Student: Here is a 91-residue minibinder against a bacterial DUF6985 domain-containing protein. How does it sit?

Target: MFGLFETEDFKHPTLGVFRWVRGCWRGEMALPNGSVVPLIIGGTRKGPDHAALRHAENFGPDLKSVEAQLMHELFEHYEPYAEAARQGEIEASGFPQVHNGSEALGMAEVEAVVVVELDRALATEVCYRVPWDEEHTLGARFRGRNWVELCGSTLVP

Starting design: MRKLKKSKLYEIKGYLPRGASANPEYNYRAAIEDLLEDEVKKKNVKELAKKNPEYVKFLKELKELLKEFPEKYRKEYEELIDKLIKKYESL

This is the structural model for those sequences.
Amino acid sequence: MFGLFETEDFKHPTLGVFRWVRGCWRGEMALPNGSVVPLIIGGTRKGPDHAALRHAENFGPDLKSVEAQLMHELFEHYEPYAEAARQGEIEASGFPQVHNGSEALGMAEVEAVVVVELDRALATEVCYRVPWDEEHTLGARFRGRNWVELCGSTLVP
Amino acid sequence: MRKLKKSKLYEIKGYLPRGASANPEYNYRAAIEDLLEDEVKKKNVKELAKKNPEYVKFLKELKELLKEFPEKYRKEYEELIDKLIKKYESL
Repeated sequence: MFGLFETEDFKHPTLGVFRWVRGCWRGEMALPNGSVVPLIIGGTRKGPDHAALRHAENFGPDLKSVEAQLMHELFEHYEPYAEAARQGEIEASGFPQVHNGSEALGMAEVEAVVVVELDRALATEVCYRVPWDEEHTLGARFRGRNWVELCGSTLVP
Repeated sequence: MRKLKKSKLYEIKGYLPRGASANPEYNYRAAIEDLLEDEVKKKNVKELAKKNPEYVKFLKELKELLKEFPEKYRKEYEELIDKLIKKYESL
């Protein structure tokens, strides 16, 4: 493949196989709803960051622990779009009607899960597509069970 | 701390991904990895070197940019870029 620059796949007993692609270790994660999404782990060409792999193994409980804040942040992200639609600043026909954070989260689609360094500490990012903003993928970030931020961009390409 | 060299890298090669993440380190690392992957696919290096007389200069400039990377990544990328410089200088 790369010949001189070849990097072997990394096999993890529970998380599966990762490939070194574009500066990260890239594999897959099965979500509770049955869908499979990219799982992206930081590290070097020598291997994934072991701490990041451990965070990925705890993804389910960690996400659950920040779910209320995630719901709140997604709804706050939605509200300006809804206001613009009501005022005719954007097309109102077919605009999603969202009444609370639980509904906002229910309409969000996970595109990837990322565990990488952010500001010299590991962060988990869930990359969401939302129906009220087709231009951006949102990055929902937390460190273990501590919420960090919802950002209008993602940590890795 | 980056800006002039980032702009020059982007202008010279176009490897910096469009619509990339807000984290510049990961964008630059992704661009370098794309460059390295393209080097693996090149089959007629002598003809490519003739078509890109500035390429060795670009690689040397990229190597200088690597000095701004965290040490964790810098040394490995420097070694890989040095191998490319050596490869094209031997043609």

Tutor: Binder helix 2 lies across target W20, R22 and G23, while helices 2 and 4 gather hydrophobic side chains around target F5. Binder S21, in a loop, hydrogen-bonds to the backbone of target L155. Every structure and binding outcome here is a computed prediction, not a measurement.

Student: Does L36I leave binding intact?

Tutor: Yes, and it is predicted to improve it. Both side chains rest against target F5 from helix 2, but the pose shifts, bringing binder S21 and Y26 against target P157. Isoleucine's earlier branching may seat the helix better. This becomes the current lead.

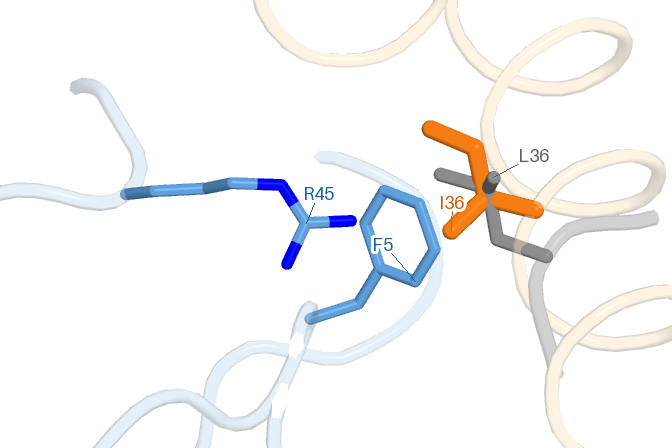
L36I near target F5 and R45, with the old side chain gray, the new orange and target residues blue. Here and below, any dashes link polar atoms that lie close in one sampled model; the text goes by what most predictions agree on, which may be fewer bonds.

Student: Would you expect E33K to help the binder engage the target?

Tutor: No, it should hinder engagement severely. In helix 2, glutamate hydrogen-bonds to target W20 and pairs with target R45. Lysine yields no reliable pose, plausibly because it brings positive charge between target R22 and R45.

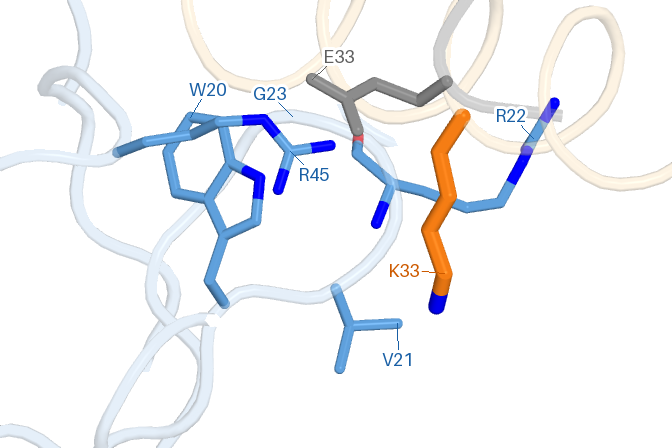
E33K overlaid on the earlier pose, near target W20, R22 and R45.

Student: Is A20Q a gain, a loss or neutral?

Tutor: A predicted loss. This loop alanine grazes target T154 and P157, and glutamine adds only a brush with target S153. The pose shifts, but the contacts offer no clear cause.

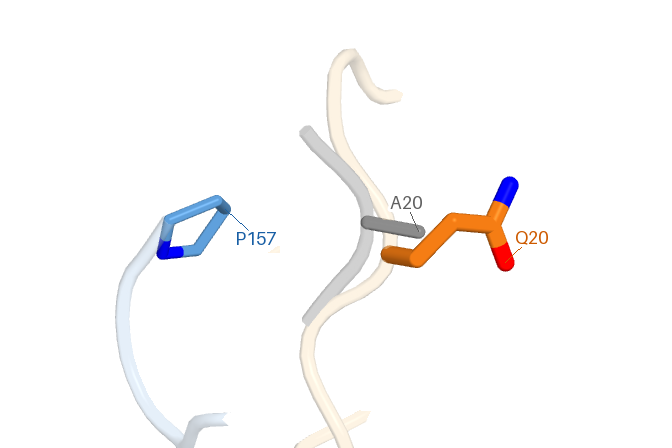
A20Q beside target P157.

Student: Does E33L favour or disfavour binding?

Tutor: It strongly disfavours predicted binding, again leaving no trustworthy pose. Leucine can form neither glutamate's hydrogen bond nor its salt bridge, so avoiding positive charge here seems insufficient.

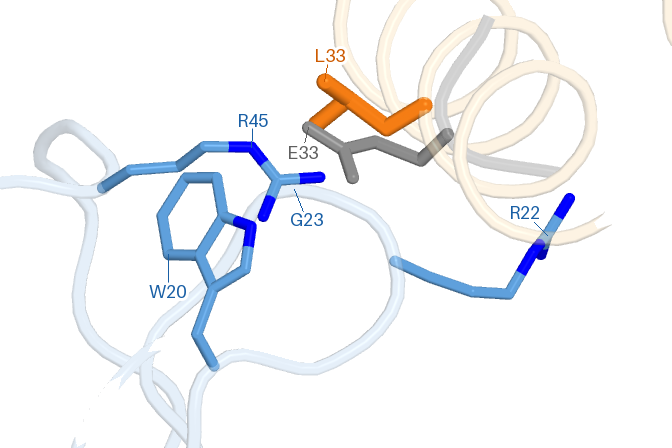
E33L overlaid on the earlier pose, near target W20, R22 and R45.

Student: Does the binder bind better with I12K+A20E+A22D+L65E?

Tutor: Yes, better in the prediction. Positions 12 and 65 have no stable target contact before or after. In the loop, E20 only skims the target, and D22 gives up alanine's backbone bond to target T154. As the pose shifts, binder Y15 meets target H77 and binder L16 makes a backbone bond with target G152. No single mutation can take the credit, and all four enter the current lead.

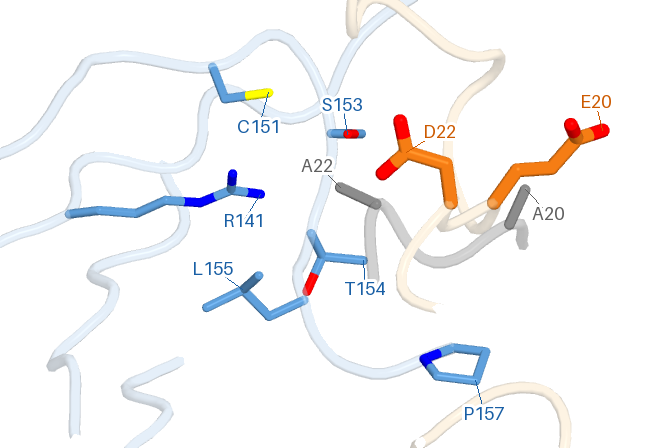
A20E and A22D near target R141, S153, T154 and P157.

Student: Does binding survive K13M?

Tutor: No, it is predicted to suffer badly. Neither side chain holds the target from this loop position, yet the binder moves, and its Y10, G14 and Y15 lose contacts. The effect may be indirect.

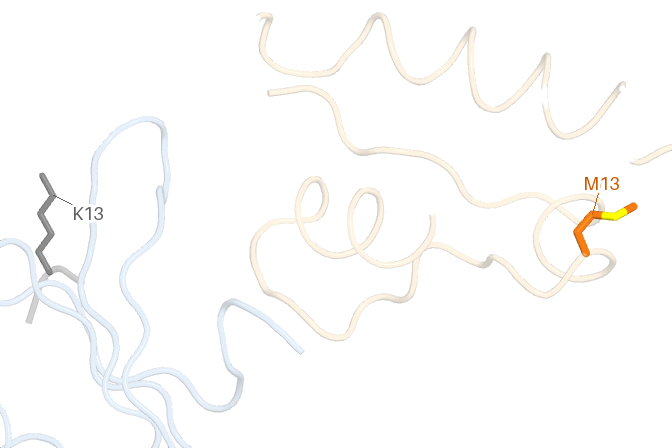
K13M, with the old binder overlaid on the new pose and no target residue close enough to draw.

Student: Should Y73L help engagement?

Tutor: Yes, it should help. In the current lead this helix 4 tyrosine has no lasting target contact, nor does leucine gain one. Elsewhere, binder K13 pairs with target E149, and binder I36 and E39 reach target R45 and F5 respectively. Perhaps the helices settle differently. Y73L joins the current lead.

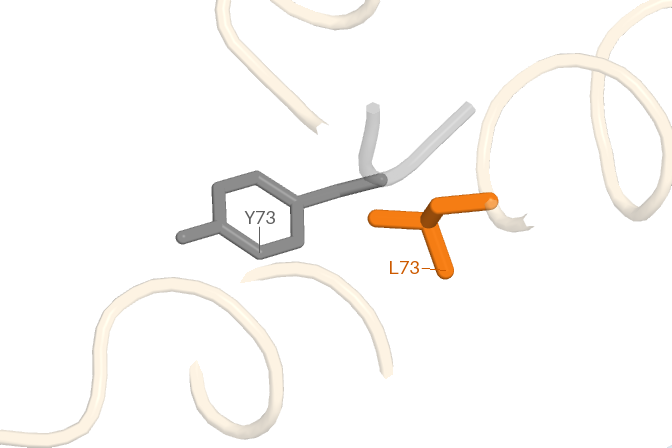
Y73L, with no target residue close enough to draw.

Student: How would you label E79I?

Tutor: Neutral, as modelled. Glutamate in helix 4 leans on target L4, whereas isoleucine hardly reaches it, so the added hydrophobicity seems to go unused.

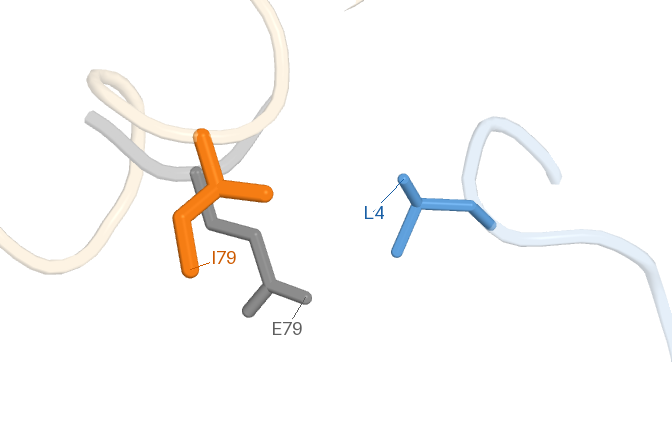
E79I beside target L4.

Student: Which way does R18E push binding?

Tutor: It is predicted to disfavour it. This loop arginine pairs with target E111 and hydrogen-bonds to target T137 and the backbone from E134 to H136. Glutamate keeps none of that, probably because this acidic patch suits a positive hydrogen-bond donor, despite target R129 nearby.

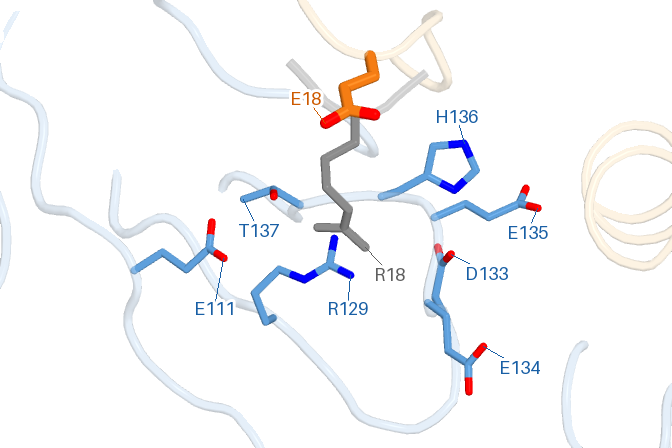
R18E near target E111, R129 and E134 through T137.

Student: Is binding better with R29I?

Tutor: No, it is computed to be worse. Arginine in helix 2 now only grazes target W20, R22, G23 and G43. Isoleucine settles against target G23, but binder R18 and N23 each lose a bond to the target's backbone, which may outweigh that packing.

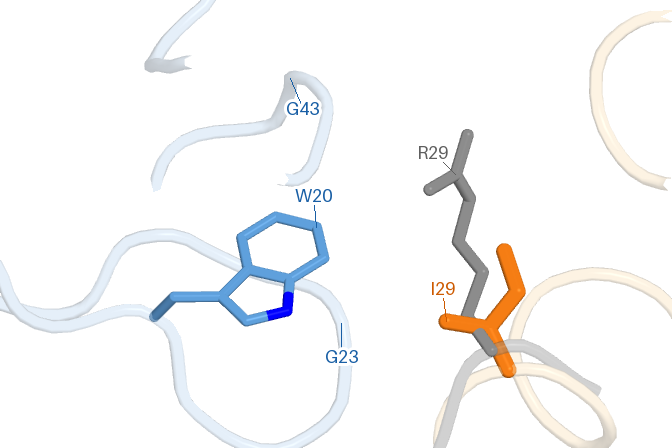
R29I near target W20, G23 and G43.

Student: Does R2K leave binding intact?

Tutor: Yes, essentially untouched in the prediction. Arginine in helix 1 brushes target E89 and I90, and lysine lets go, suggesting those contacts matter little.

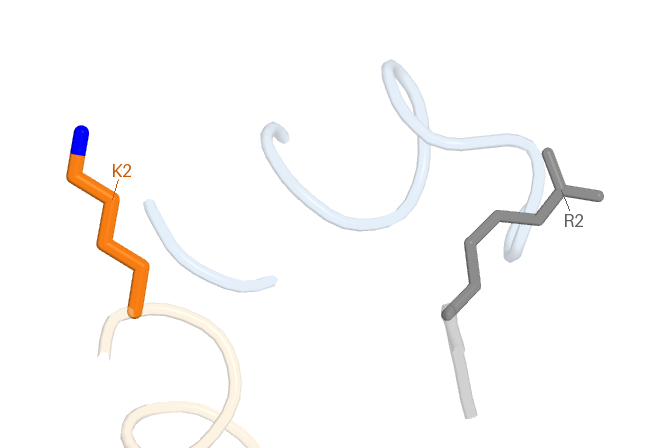
R2K, with the old binder overlaid on the new pose and no target residue close enough to draw.

Student: Would you expect A30Y to help?

Tutor: No, predicted engagement seems unaffected. Tyrosine keeps alanine's contact from helix 2 to target R22 and also reaches target P157. There appears to be room, but no reward for filling it.

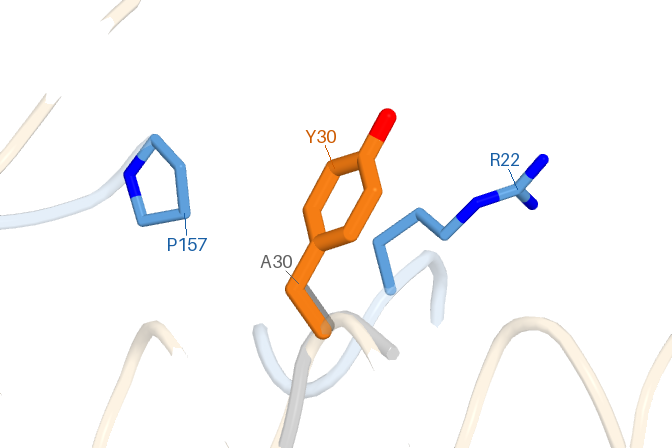
A30Y near target R22 and P157.

Student: Gain, loss or neutral for L9M?

Tutor: Neutral, by prediction. Leucine in helix 1 touches target P80, and methionine touches target Y81 instead, apparently an even hydrophobic trade.

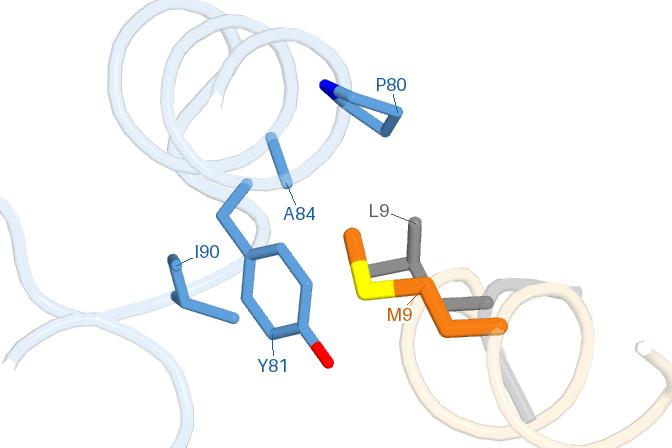
L9M near target P80 and Y81.

Student: Does E76D favour or disfavour binding?

Tutor: It is predicted to do neither. The shorter acid still reaches from helix 4 to pack on target T44 and hydrogen-bond to the backbone of target R45, so either length seems adequate.

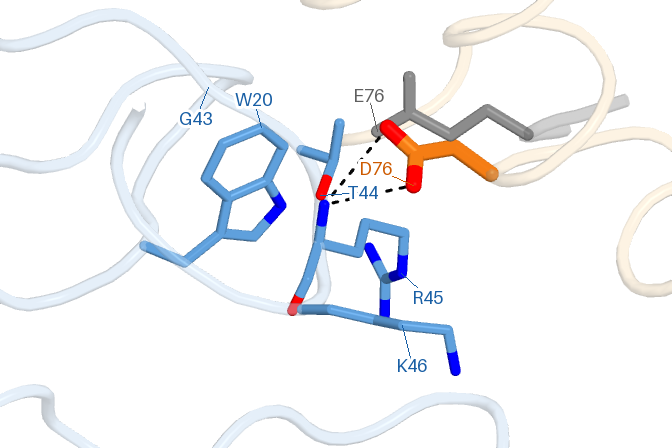
E76D near target T44 and R45.

Student: Does L16F+Y26W+E33Q+E76P bind better?

Tutor: No, far worse in the prediction, with a shifted pose. F16 loses the loop's backbone bond to target G152, while W26 spreads over more of the hydrophobic patch around target V116. Q33 keeps the hydrogen bond to target W20 but loses the salt bridge to target R45. P76 loses its contacts and may distort helix 4. The lost charge at 33 fits the earlier variants, but blame cannot be assigned.

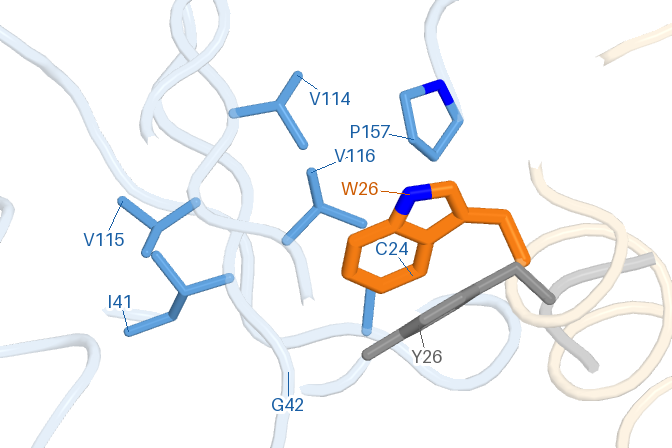
Y26W near target C24, I41, V114, V116 and P157.

Student: Does A30L preserve binding?

Tutor: Yes, it is modelled as essentially unchanged. Like tyrosine, leucine adds target P157 to alanine's contact with target R22. Binder D34 loses its salt bridge to that arginine without evident net cost.

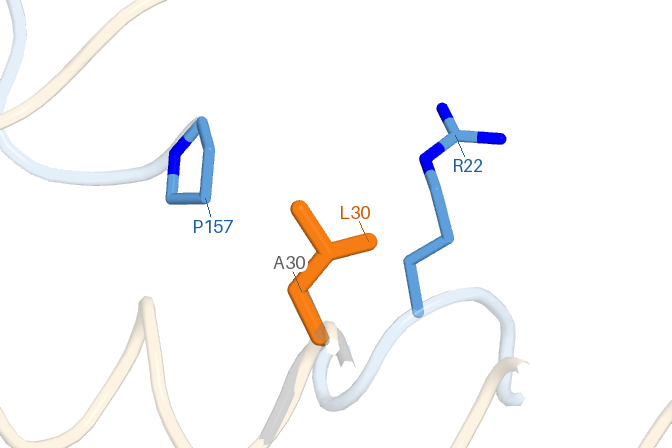
A30L near target R22 and P157.

Student: Should M1N help engagement?

Tutor: No, it should make little difference. Neither residue at the binder's tip keeps hold of the target.

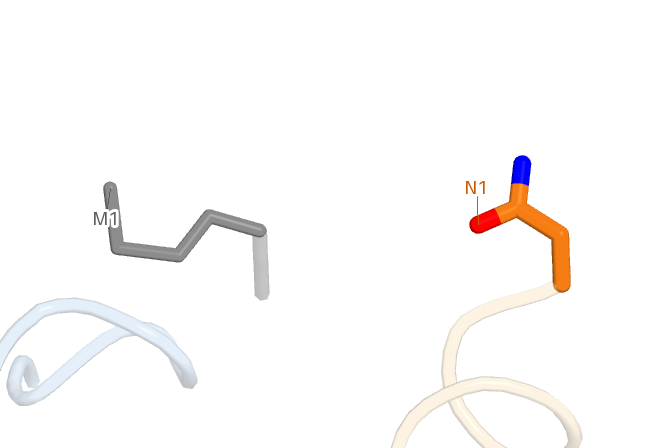
M1N, with the old binder overlaid on the new pose and no target residue close enough to draw.

Student: How would you label R2W+G14N+R18M+L84F?

Tutor: A predicted loss. W2 finds packing around target F95, F84 stays on target F5 as leucine did, and N14 drops one of glycine's bonds to target S153. M18 still lies against target R129, E135 and H136, but lacks arginine's salt bridge and hydrogen bonds. That echoes R18E, though the mutations are not separated here.

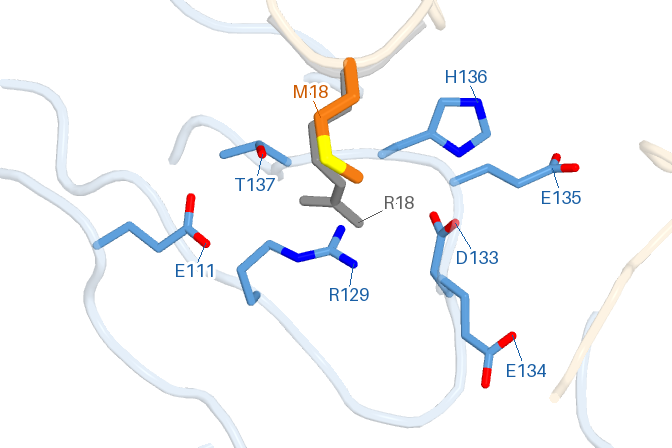
R18M near target E111, R129, E135 and H136.

Student: Which design comes out best overall?

Tutor: The one carrying L36I+I12K+A20E+A22D+L65E+Y73L. Its interface is confidently modelled, and it is predicted to bind far better than the start.

Final design: MRKLKKSKLYEKKGYLPRGESDNPEYNYRAAIEDLIEDEVKKKNVKELAKKNPEYVKFLKELKEELKEFPEKLRKEYEELIDKLIKKYESL

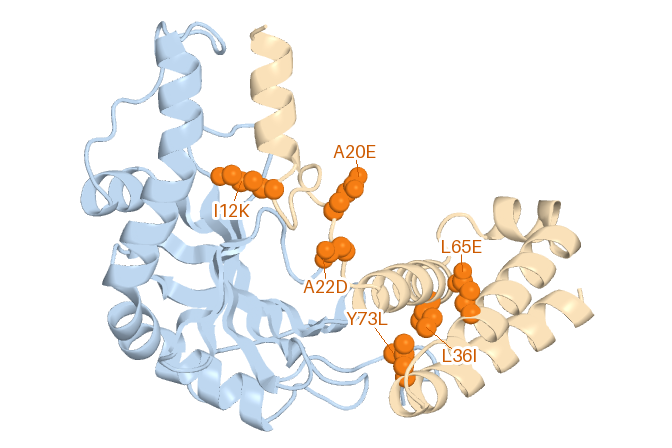
The final complex, with the target pale blue, the binder pale orange and side chains that differ from the start as orange spheres.

Student: So what does this target want from a binder?

Tutor: The predictions favour two charged anchors: binder E33, meeting target W20 and R45, and binder R18, meeting target E111 and the loop from E134 to T137. They favour isoleucine over leucine at binder 36, which joins V40, L80 and L84 around target F5. The favoured design also has its Y26 against target C24, V116 and V156, and its G14, L16, S21 and N23 hydrogen-bonding along target G152 to L155, though these are not tested singly.

Binder positions 1, 2, 9, 30, 76 and 79 tolerate the single mutations tried, and extra bulk at 30 brings no predicted gain. The predictions argue against reversing or removing either anchor's charge, and against K13M, A20Q and R29I. They also prefer leucine to tyrosine at 73, so a residue with no steady target contact can still matter.